# Side-chain substitutions in a nanobody against Death on curing protein

The target was Death on curing protein from Eubacteriales, possibly a single domain of it.

Target sequence: MITLTKDQIIMLHEAIYERYGGALGVLNEGMLDSALQAPFQTFGGEELYPETKDKIIRLAYGLIKNHSFRDGNKRIGALVLLTLLEINGYHVNASNEEFVDIIMGIAASEKDDEDLKKWVEKHIGS

Starting nanobody (VHH): QVQLVESGGGLVQPGGSLRLSCVDSRSGSKILYTNWYRQAPGKERELVAALFEPIFTAYADSVKGRFTISRDNAKNTVYLQMRDLKPEDTAVYYCNLLSLDPFSRRPWGQGTQVTVSS

Predicted starting complex, target first:
């Protein structure tokens, strides 16, 4: 799996701040670490997210929901989702409106990580 | 109208070289992420190269060591330098750009045809 490090995600968030404004910085480093670790969790010696796309989905979900940054958590989660899917060979085929709808639904707690997984599976590779 | 315009394709012999260009006509956008895809007849569109400065550069295994992605920010142009071309590189090549706004993605361009045959 080609992925981003913690420092790279922080750098990407800083770039969002420079362009769109908002409060700079990590609000809760423990919650950021949790979002980064969640894709690699095991239960009974088995990975909870064995496939690359499922790890990417879990990471993006955590970035949106964990409130790791003072501001821009939706944008960093959305940007990380698109970037990691593309560089790992999953072409996303969705309108901007469809993408806005799923990200906003997750941020508003109207949709969960299983909804994101279904959305990604519907919109990759076609 | 915002358009991605790919160019530089053509017919070449095996072992030849081409440089593809991708120009984004929308001014004022800071481009973070650029990539090249290709689509051969009857196949799915596949990633060839990705550039996300300063974070990473990535290539498909089939093109590593032969292709180089680069960007000229002064010209707002992304390049794919292709060397040691093979018949399996025959495809329509597309660029894609991602700005810091993940909710305003650009539509695909028409692509540029690369044909590698003797």
């Amino acid at each position: 799996m080609i992925t981003l490090t913690k420092d790279q995600i922080i750098m990407l968030h800083e770039a969002i701040y420079e362009r769109y404004g908002g409060a700079l910085g990590v609000l809760n480093e423990g919650m950021l670490d949790s979002a980064l670790q969640a894709p690699f969790q095991t239960f009974g010696g088995e990975e909870l997210y064995p496939e690359t796309k499922d790890k990417i989905i879990r990471l993006a979900y955590g970035l949106i929901k964990n409130h790791s940054f003072r501001d821009g958590n939706k944008r960093i989660g959305a940007l990380v989702l698109l970037t990691l899917l593309e560089i790992n060979g999953y072409h996303v085929n969705a309108s901007n409106e469809e993408f806005v709808d799923i990200i906003m639904g997750i941020a508003a707690s109207e949709k969960d990580d299983e909804d994101l997984k279904k959305w990604v599976e519907k919109h990759i590779g076609s | 109208q915002v358009q991605l315009v790919e160019s530089g394709g053509g017919l070449v012999q095996p072992g030849g070289s081409l440089r593809l260009s991708c120009v984004d006509s929308r001014s004022g956008s800071k481009i973070l992420y650029t990539n090249w895809y290709r689509q051969a007849p009857g196949k799915e569109r596949e990633l060839v190269a990705a550039l996300f400065e300063p974070i990473f550069t990535a290539y498909a295994d089939s093109v590593k060591g032969r292709f180089t992605i680069s960007r000229d920010n002064a010209k707002n142009t992304v390049y794919l330098q292709m060397r040691d071309l093979k018949p399996e590189d025959t495809a329509v090549y597309y660029c894609n750009l991602l700005s810091l706004d993940p909710f305003s993605r650009r539509p695909w361009g028409q692509g540029t045809q690369v044909t590698v045959s003797s």

The site was mostly helical, with hydrophobic target residues such as L12, I16, L79, L82 and F99 alongside charged R19, R75 and E86. Numbering runs sequentially along each chain, without an antibody scheme. All structures and binding outcomes here were computed, and none was measured. Each variant was made from the best so far, called the working design, and compared with it.

## 1. L98→F and F103→A

In CDR3, L98 lay against target L79 and L82, and F103 against target A78, F99, V100 and I103. Compared with the starting design, predicted binding was weaker, so neither substitution was kept. No reliable pose emerged. Removing the ring at 103 or crowding position 98 could each have been responsible.

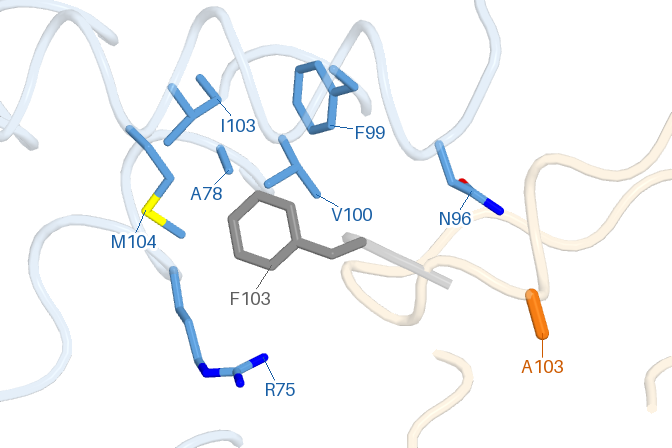
F103→A on the earlier pose, with the old side chain gray, the new one orange, and target residues including A78, F99 and I103 blue. Throughout, dashed lines are the polar contacts of just the one model drawn; the text goes by what most predictions agree on, which may be fewer bonds.

## 2. F56→Y and F103→L

F56 in CDR2 touched target L4, T83 and I87, while F103 occupied the hydrophobic patch around target F99. This variant was a weaker predicted binder and was dropped. It could not be placed with confidence, so the added hydroxyl and the lost ring both remained suspects.

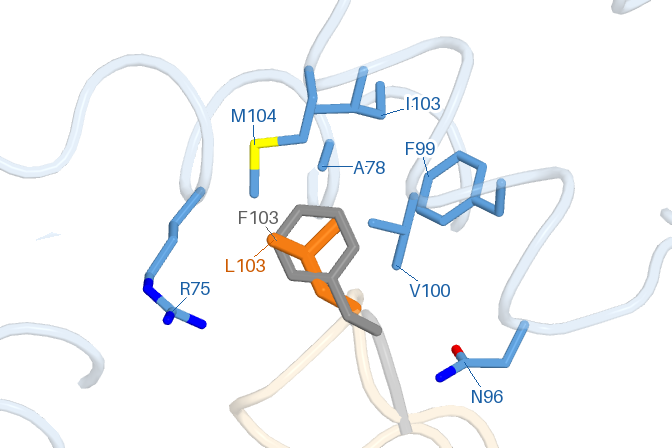
F103→L near target A78, F99, V100 and I103.

## 3. S29→E and Y33→N

In CDR1, S29 grazed target R19, and Y33 rested on target E86 and I87. With both substitutions, predicted binding was enhanced, and this became the working design.

E29 had no lasting contact, and N33 only brushed the tyrosine's former partners. Elsewhere, F56 reached target I2, and R105 hydrogen-bonded to the backbone of target V92. A smaller residue at 33 may have let the binder settle better, though neither change was tested alone.

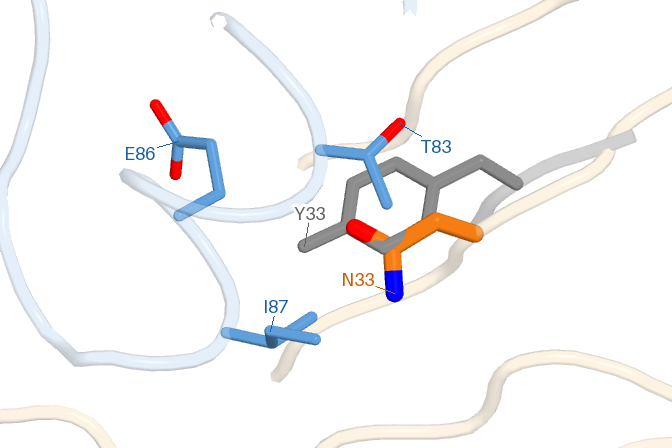
Y33→N beside target T83, E86 and I87.

## 4. P102→T

P102 in CDR3 sat against target A78 and L79. Introducing threonine greatly improved modelled binding, and it was carried forward.

T102 only skimmed target V100, but the pose shifted. Binder K30, N33 and Y37 gained packing against target R19, L79 and E86, respectively, while L32 left target L79 and F56 left target I2 and I87. Proline restricts the backbone, so replacing it probably let CDR3 and its neighbours reseat.

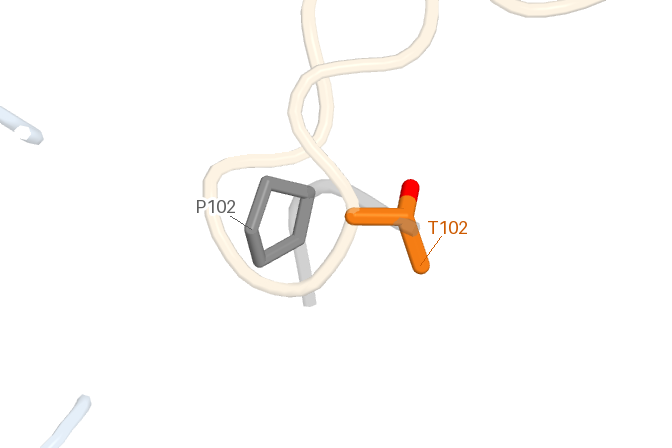
P102→T, with the old binder laid onto the new pose.

## 5. S99→D and L100→V

In CDR3, S99 had no stable partner. L100 nestled among target I16, Y20, R75 and L79, with a backbone hydrogen bond to that arginine. Against the working design, the pair was predicted to be weaker and was discarded.

D99 hardly reached target Y20, and the valine no longer touched target I16. Binder L32 gained target A15, while N33 lost target L79. Valine may have been too short, although the new charge could also have contributed.

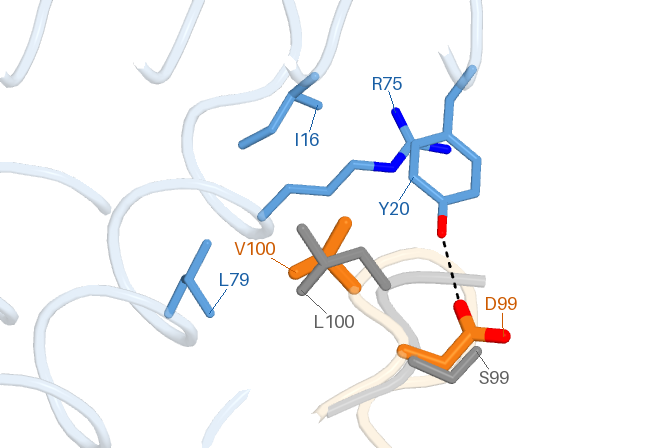
L100→V and S99→D with target I16, Y20, R75 and L79.

## 6. R105→K

R105 in CDR3 lay along target L82, formed a salt bridge with target E86 and made a backbone hydrogen bond to target N96. The lysine variant was a far weaker predicted binder, so arginine stayed. There was no dependable pose, but since lysine kept the charge, arginine's reach or hydrogen-bonding geometry probably mattered.

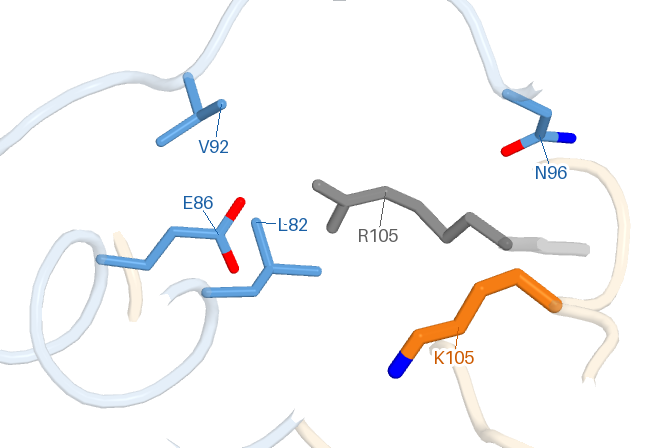
R105→K on the earlier pose, near target L82, E86, V92 and N96.

## 7. N33→L and S104→A

N33 touched target L79, and S104 in CDR3 touched target N96. With these substitutions, computed binding was sharply reduced, and both were rejected. Each new residue kept its predecessor's partner, while binder L98 lost target L79. So small a contact change hardly explained the drop.

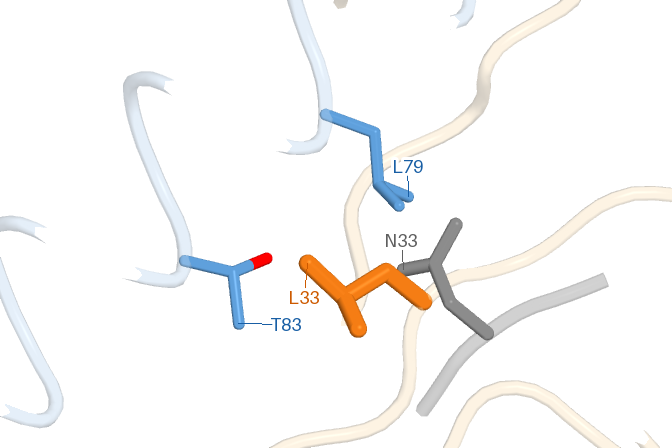
N33→L beside target L79 and T83.

## 8. I55→G and L100→V

I55 in CDR2 covered target M11 and L12, and L100 contacted target I16, Y20, R75 and L79. Shortening both impaired predicted binding, leaving the working design unchanged.

G55 made no steady contact, and the valine kept only target Y20 and the backbone bond to target R75. Binder P54 took over the isoleucine's partners, but L98 lost target F99 and F103 lost target M104. Reduced hydrophobic burial at either position was a plausible cause.

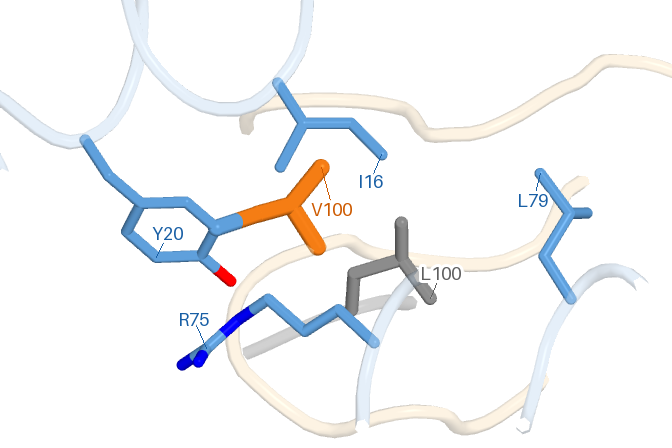
L100→V among target I16, Y20, R75 and L79.

## 9. N33→L

Here N33, which leaned on target L79, was replaced alone. Relative to the working design, predicted binding was much weaker, and asparagine was retained.

The pose moved, leaving L33 just grazing target T83. In the framework, Y37 lost its packing against target E86, and E44 and R45 lost contacts with target H91. This position seemed to prefer a compact polar side chain, and leucine alone could have accounted for design 7.

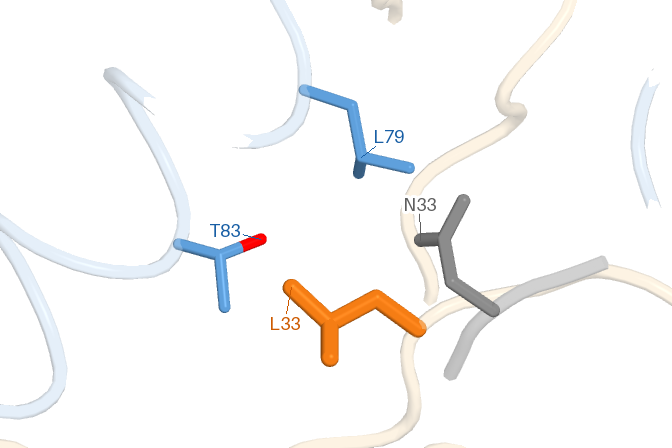
N33→L with target L79 and T83.

## 10. R105→S

R105 linked CDR3 to target L82, E86 and N96. The serine variant was a much weaker binder in the prediction and was set aside. No trustworthy pose was found. Serine lacks both length and charge, and together with the lysine result this suggested a need for arginine itself.

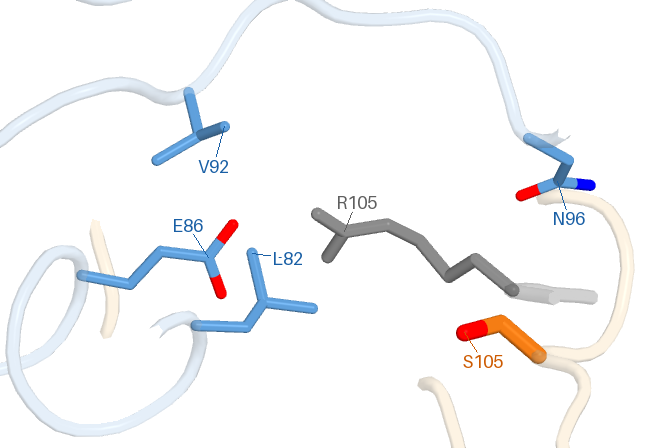
R105→S on the earlier pose, near target L82, E86, V92 and N96.

## 11. P54→D and F103→Y

P54 in CDR2 brushed target M11, while F103 contacted target K74, R75, A78, F99, I103 and M104. With both replaced, expected binding was enhanced, giving a new working design.

D54 had no steady partner, and Y103 kept all the ring's contacts except target F99. Binder I55 gained a backbone hydrogen bond to target Q8 and lost target L12. Removing proline may have freed CDR2 to make that bond, or tyrosine may have suited the patch's polar edge. The two effects were not separated.

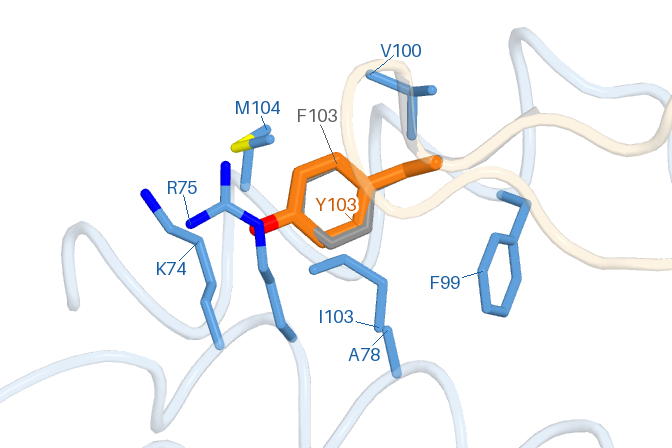
F103→Y near target K74, R75, A78, I103 and M104.

## 12. S104→A

S104 rested against target N96. On its own, alanine impaired modelled binding and was not adopted. It still touched target N96, although binder N33 lost target L79. The hydroxyl may have helped shape the loop, but the contacts gave no clear explanation.

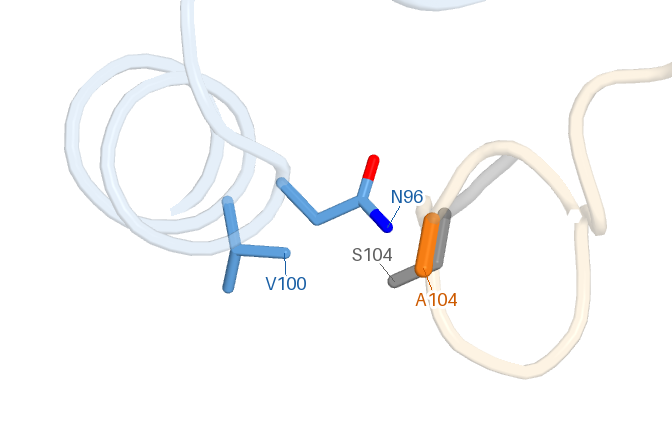
S104→A beside target N96 and V100.

## 13. E53→L and L100→V

E53 in CDR2 formed a salt bridge with target R19, and L100 filled the space between target I16, Y20, R75 and L79. Versus the working design, predicted binding was far weaker, and neither change survived. The pose was too uncertain to read. Losing the charge pair probably added to any cost of the shorter valine.

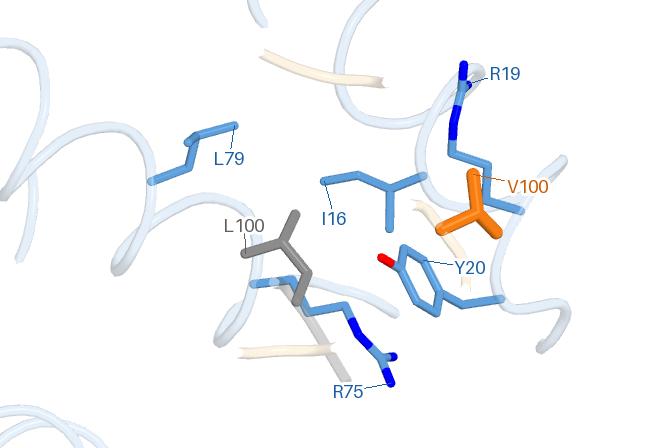
L100→V on the earlier pose, with target I16, R19, Y20, R75 and L79.

## 14. F56→L and L100→M

F56 now touched only target L4, while L100 held its place by target I16 and R75. This variant was a far weaker computed binder and was discarded.

L56 kept target L4. M100 reached target A15 and added a backbone bond to target Y20, but stopped packing against target R75. The pose shifted, separating N33 from target L79 and breaking the hydrogen bond from E44 to target H91. The new contacts apparently did not repay that rearrangement.

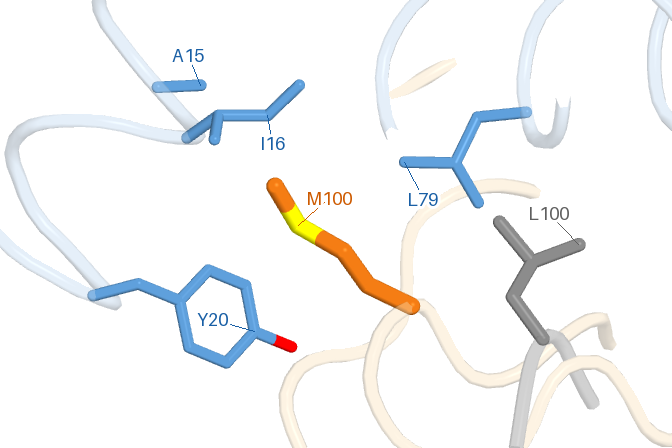
L100→M near target A15, I16, Y20 and L79, with the old binder laid onto the new pose.

## 15. N33→L and S99→D

N33 lay against target L79, and S99 had no regular contact. With this pair applied, predicted binding was reduced, so the working design stood.

L33 kept target L79, and D99 skimmed target Y20. Binder L100 gained a backbone bond to target Y20, and D101 a salt bridge with target R75. These may have softened the leucine penalty, though the background also differed from design 9.

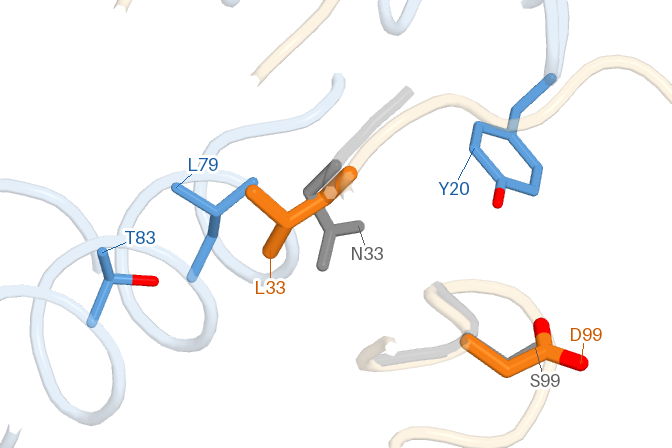
N33→L and S99→D with target Y20, L79 and T83.

## 16. K30→D and A58→H

K30 in CDR1 lightly touched target R19, as A58 in CDR2 did target I2 and I87. Together the substitutions impaired predicted binding and were dropped. D30 still only grazed target R19, H58 packed more closely against both of alanine's partners, and I55 regained target L12. These contacts did not account for the loss.

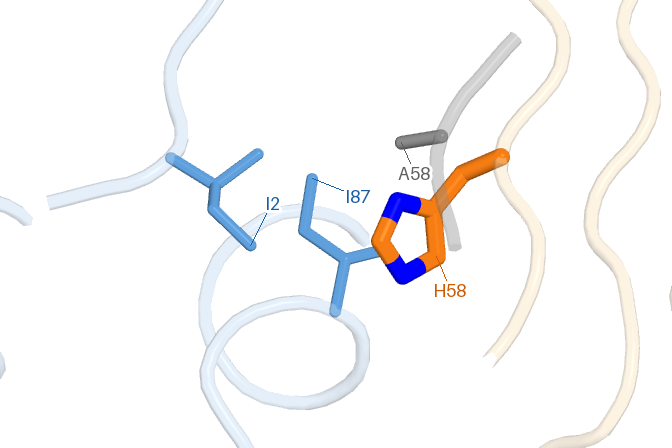
A58→H beside target I2 and I87.

## 17. N35→L and L100→I

N35 in CDR1 just reached target T83, while L100 engaged target I16, Y20, R75 and L79. Next to the working design, modelled binding was much weaker, and both were rejected.

L35 met target E86, but I100 retained only target Y20. Despite gains elsewhere, framework E44 lost target H91 and L47 lost target E86. Isoleucine branches close to the backbone, as valine does, and may have fitted poorly, while L35 may have displaced the framework.

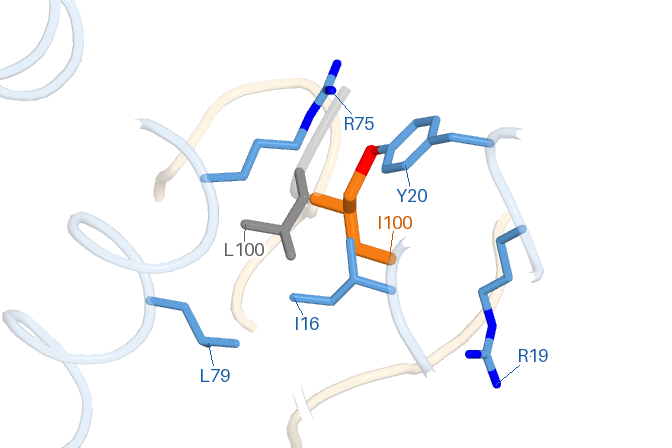
L100→I among target I16, R19, Y20, R75 and L79.

## 18. L32→N and I55→A

L32 in CDR1 contacted target L12, I16 and R19. I55 touched target Q8 and M11, with a backbone bond to the glutamine. This variant was a far weaker predicted binder and was not kept. It gave no convincing pose, perhaps because both substitutions removed hydrophobic surface facing the same target helix.

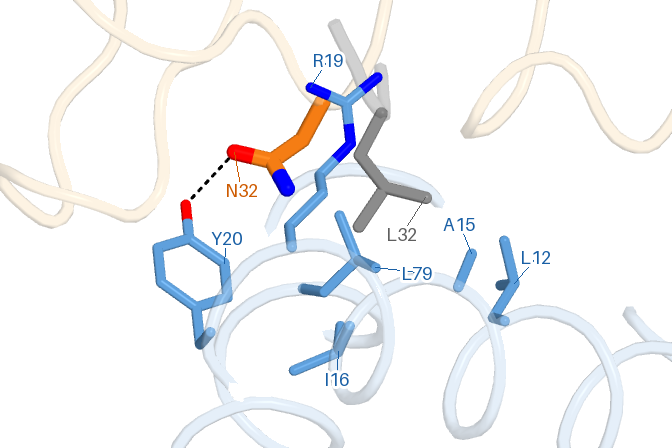
L32→N near target L12, A15, I16 and R19.

## What this target wants from a binder

Design 11 was the best overall, with far stronger predicted binding than the start and a confidently modelled interface. It carried S29→E, Y33→N, P54→D, P102→T and F103→Y.

Final sequence: QVQLVESGGGLVQPGGSLRLSCVDSRSGEKILNTNWYRQAPGKERELVAALFEDIFTAYADSVKGRFTISRDNAKNTVYLQMRDLKPEDTAVYYCNLLSLDTYSRRPWGQGTQVTVSS

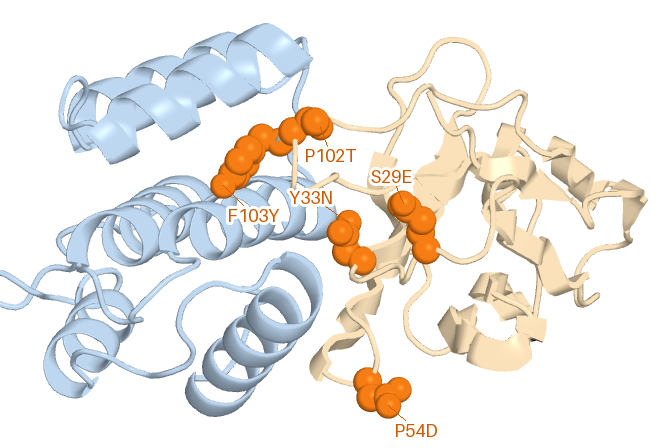
The final complex, with the target pale blue, the binder pale orange and side chains that differ from the start as orange spheres.

The clearest lessons came from single substitutions. The predictions favored arginine at binder position 105, spanning target L82 and E86, and asparagine over leucine at 33, beside target L79. They also favored threonine over proline at 102, probably for loop shape, and serine over alanine at 104.

Paired substitutions gave less certain support to an aromatic ring at 103, against target A78, I103 and M104, and to leucine at 100, between target I16, Y20, R75 and L79. The same held for hydrophobic residues at 32 and 55, phenylalanine at 56, and glutamate at 53 opposite target R19. Framework Y37, E44, R45 and L47, never varied, completed the interface around target E86, I87 and H91.

The predictions argued against trimming these hydrophobic side chains, removing either salt bridge, or assuming that lysine could stand in for arginine. Added contacts were a poor guide, since several designs gained some while their predicted binding fell.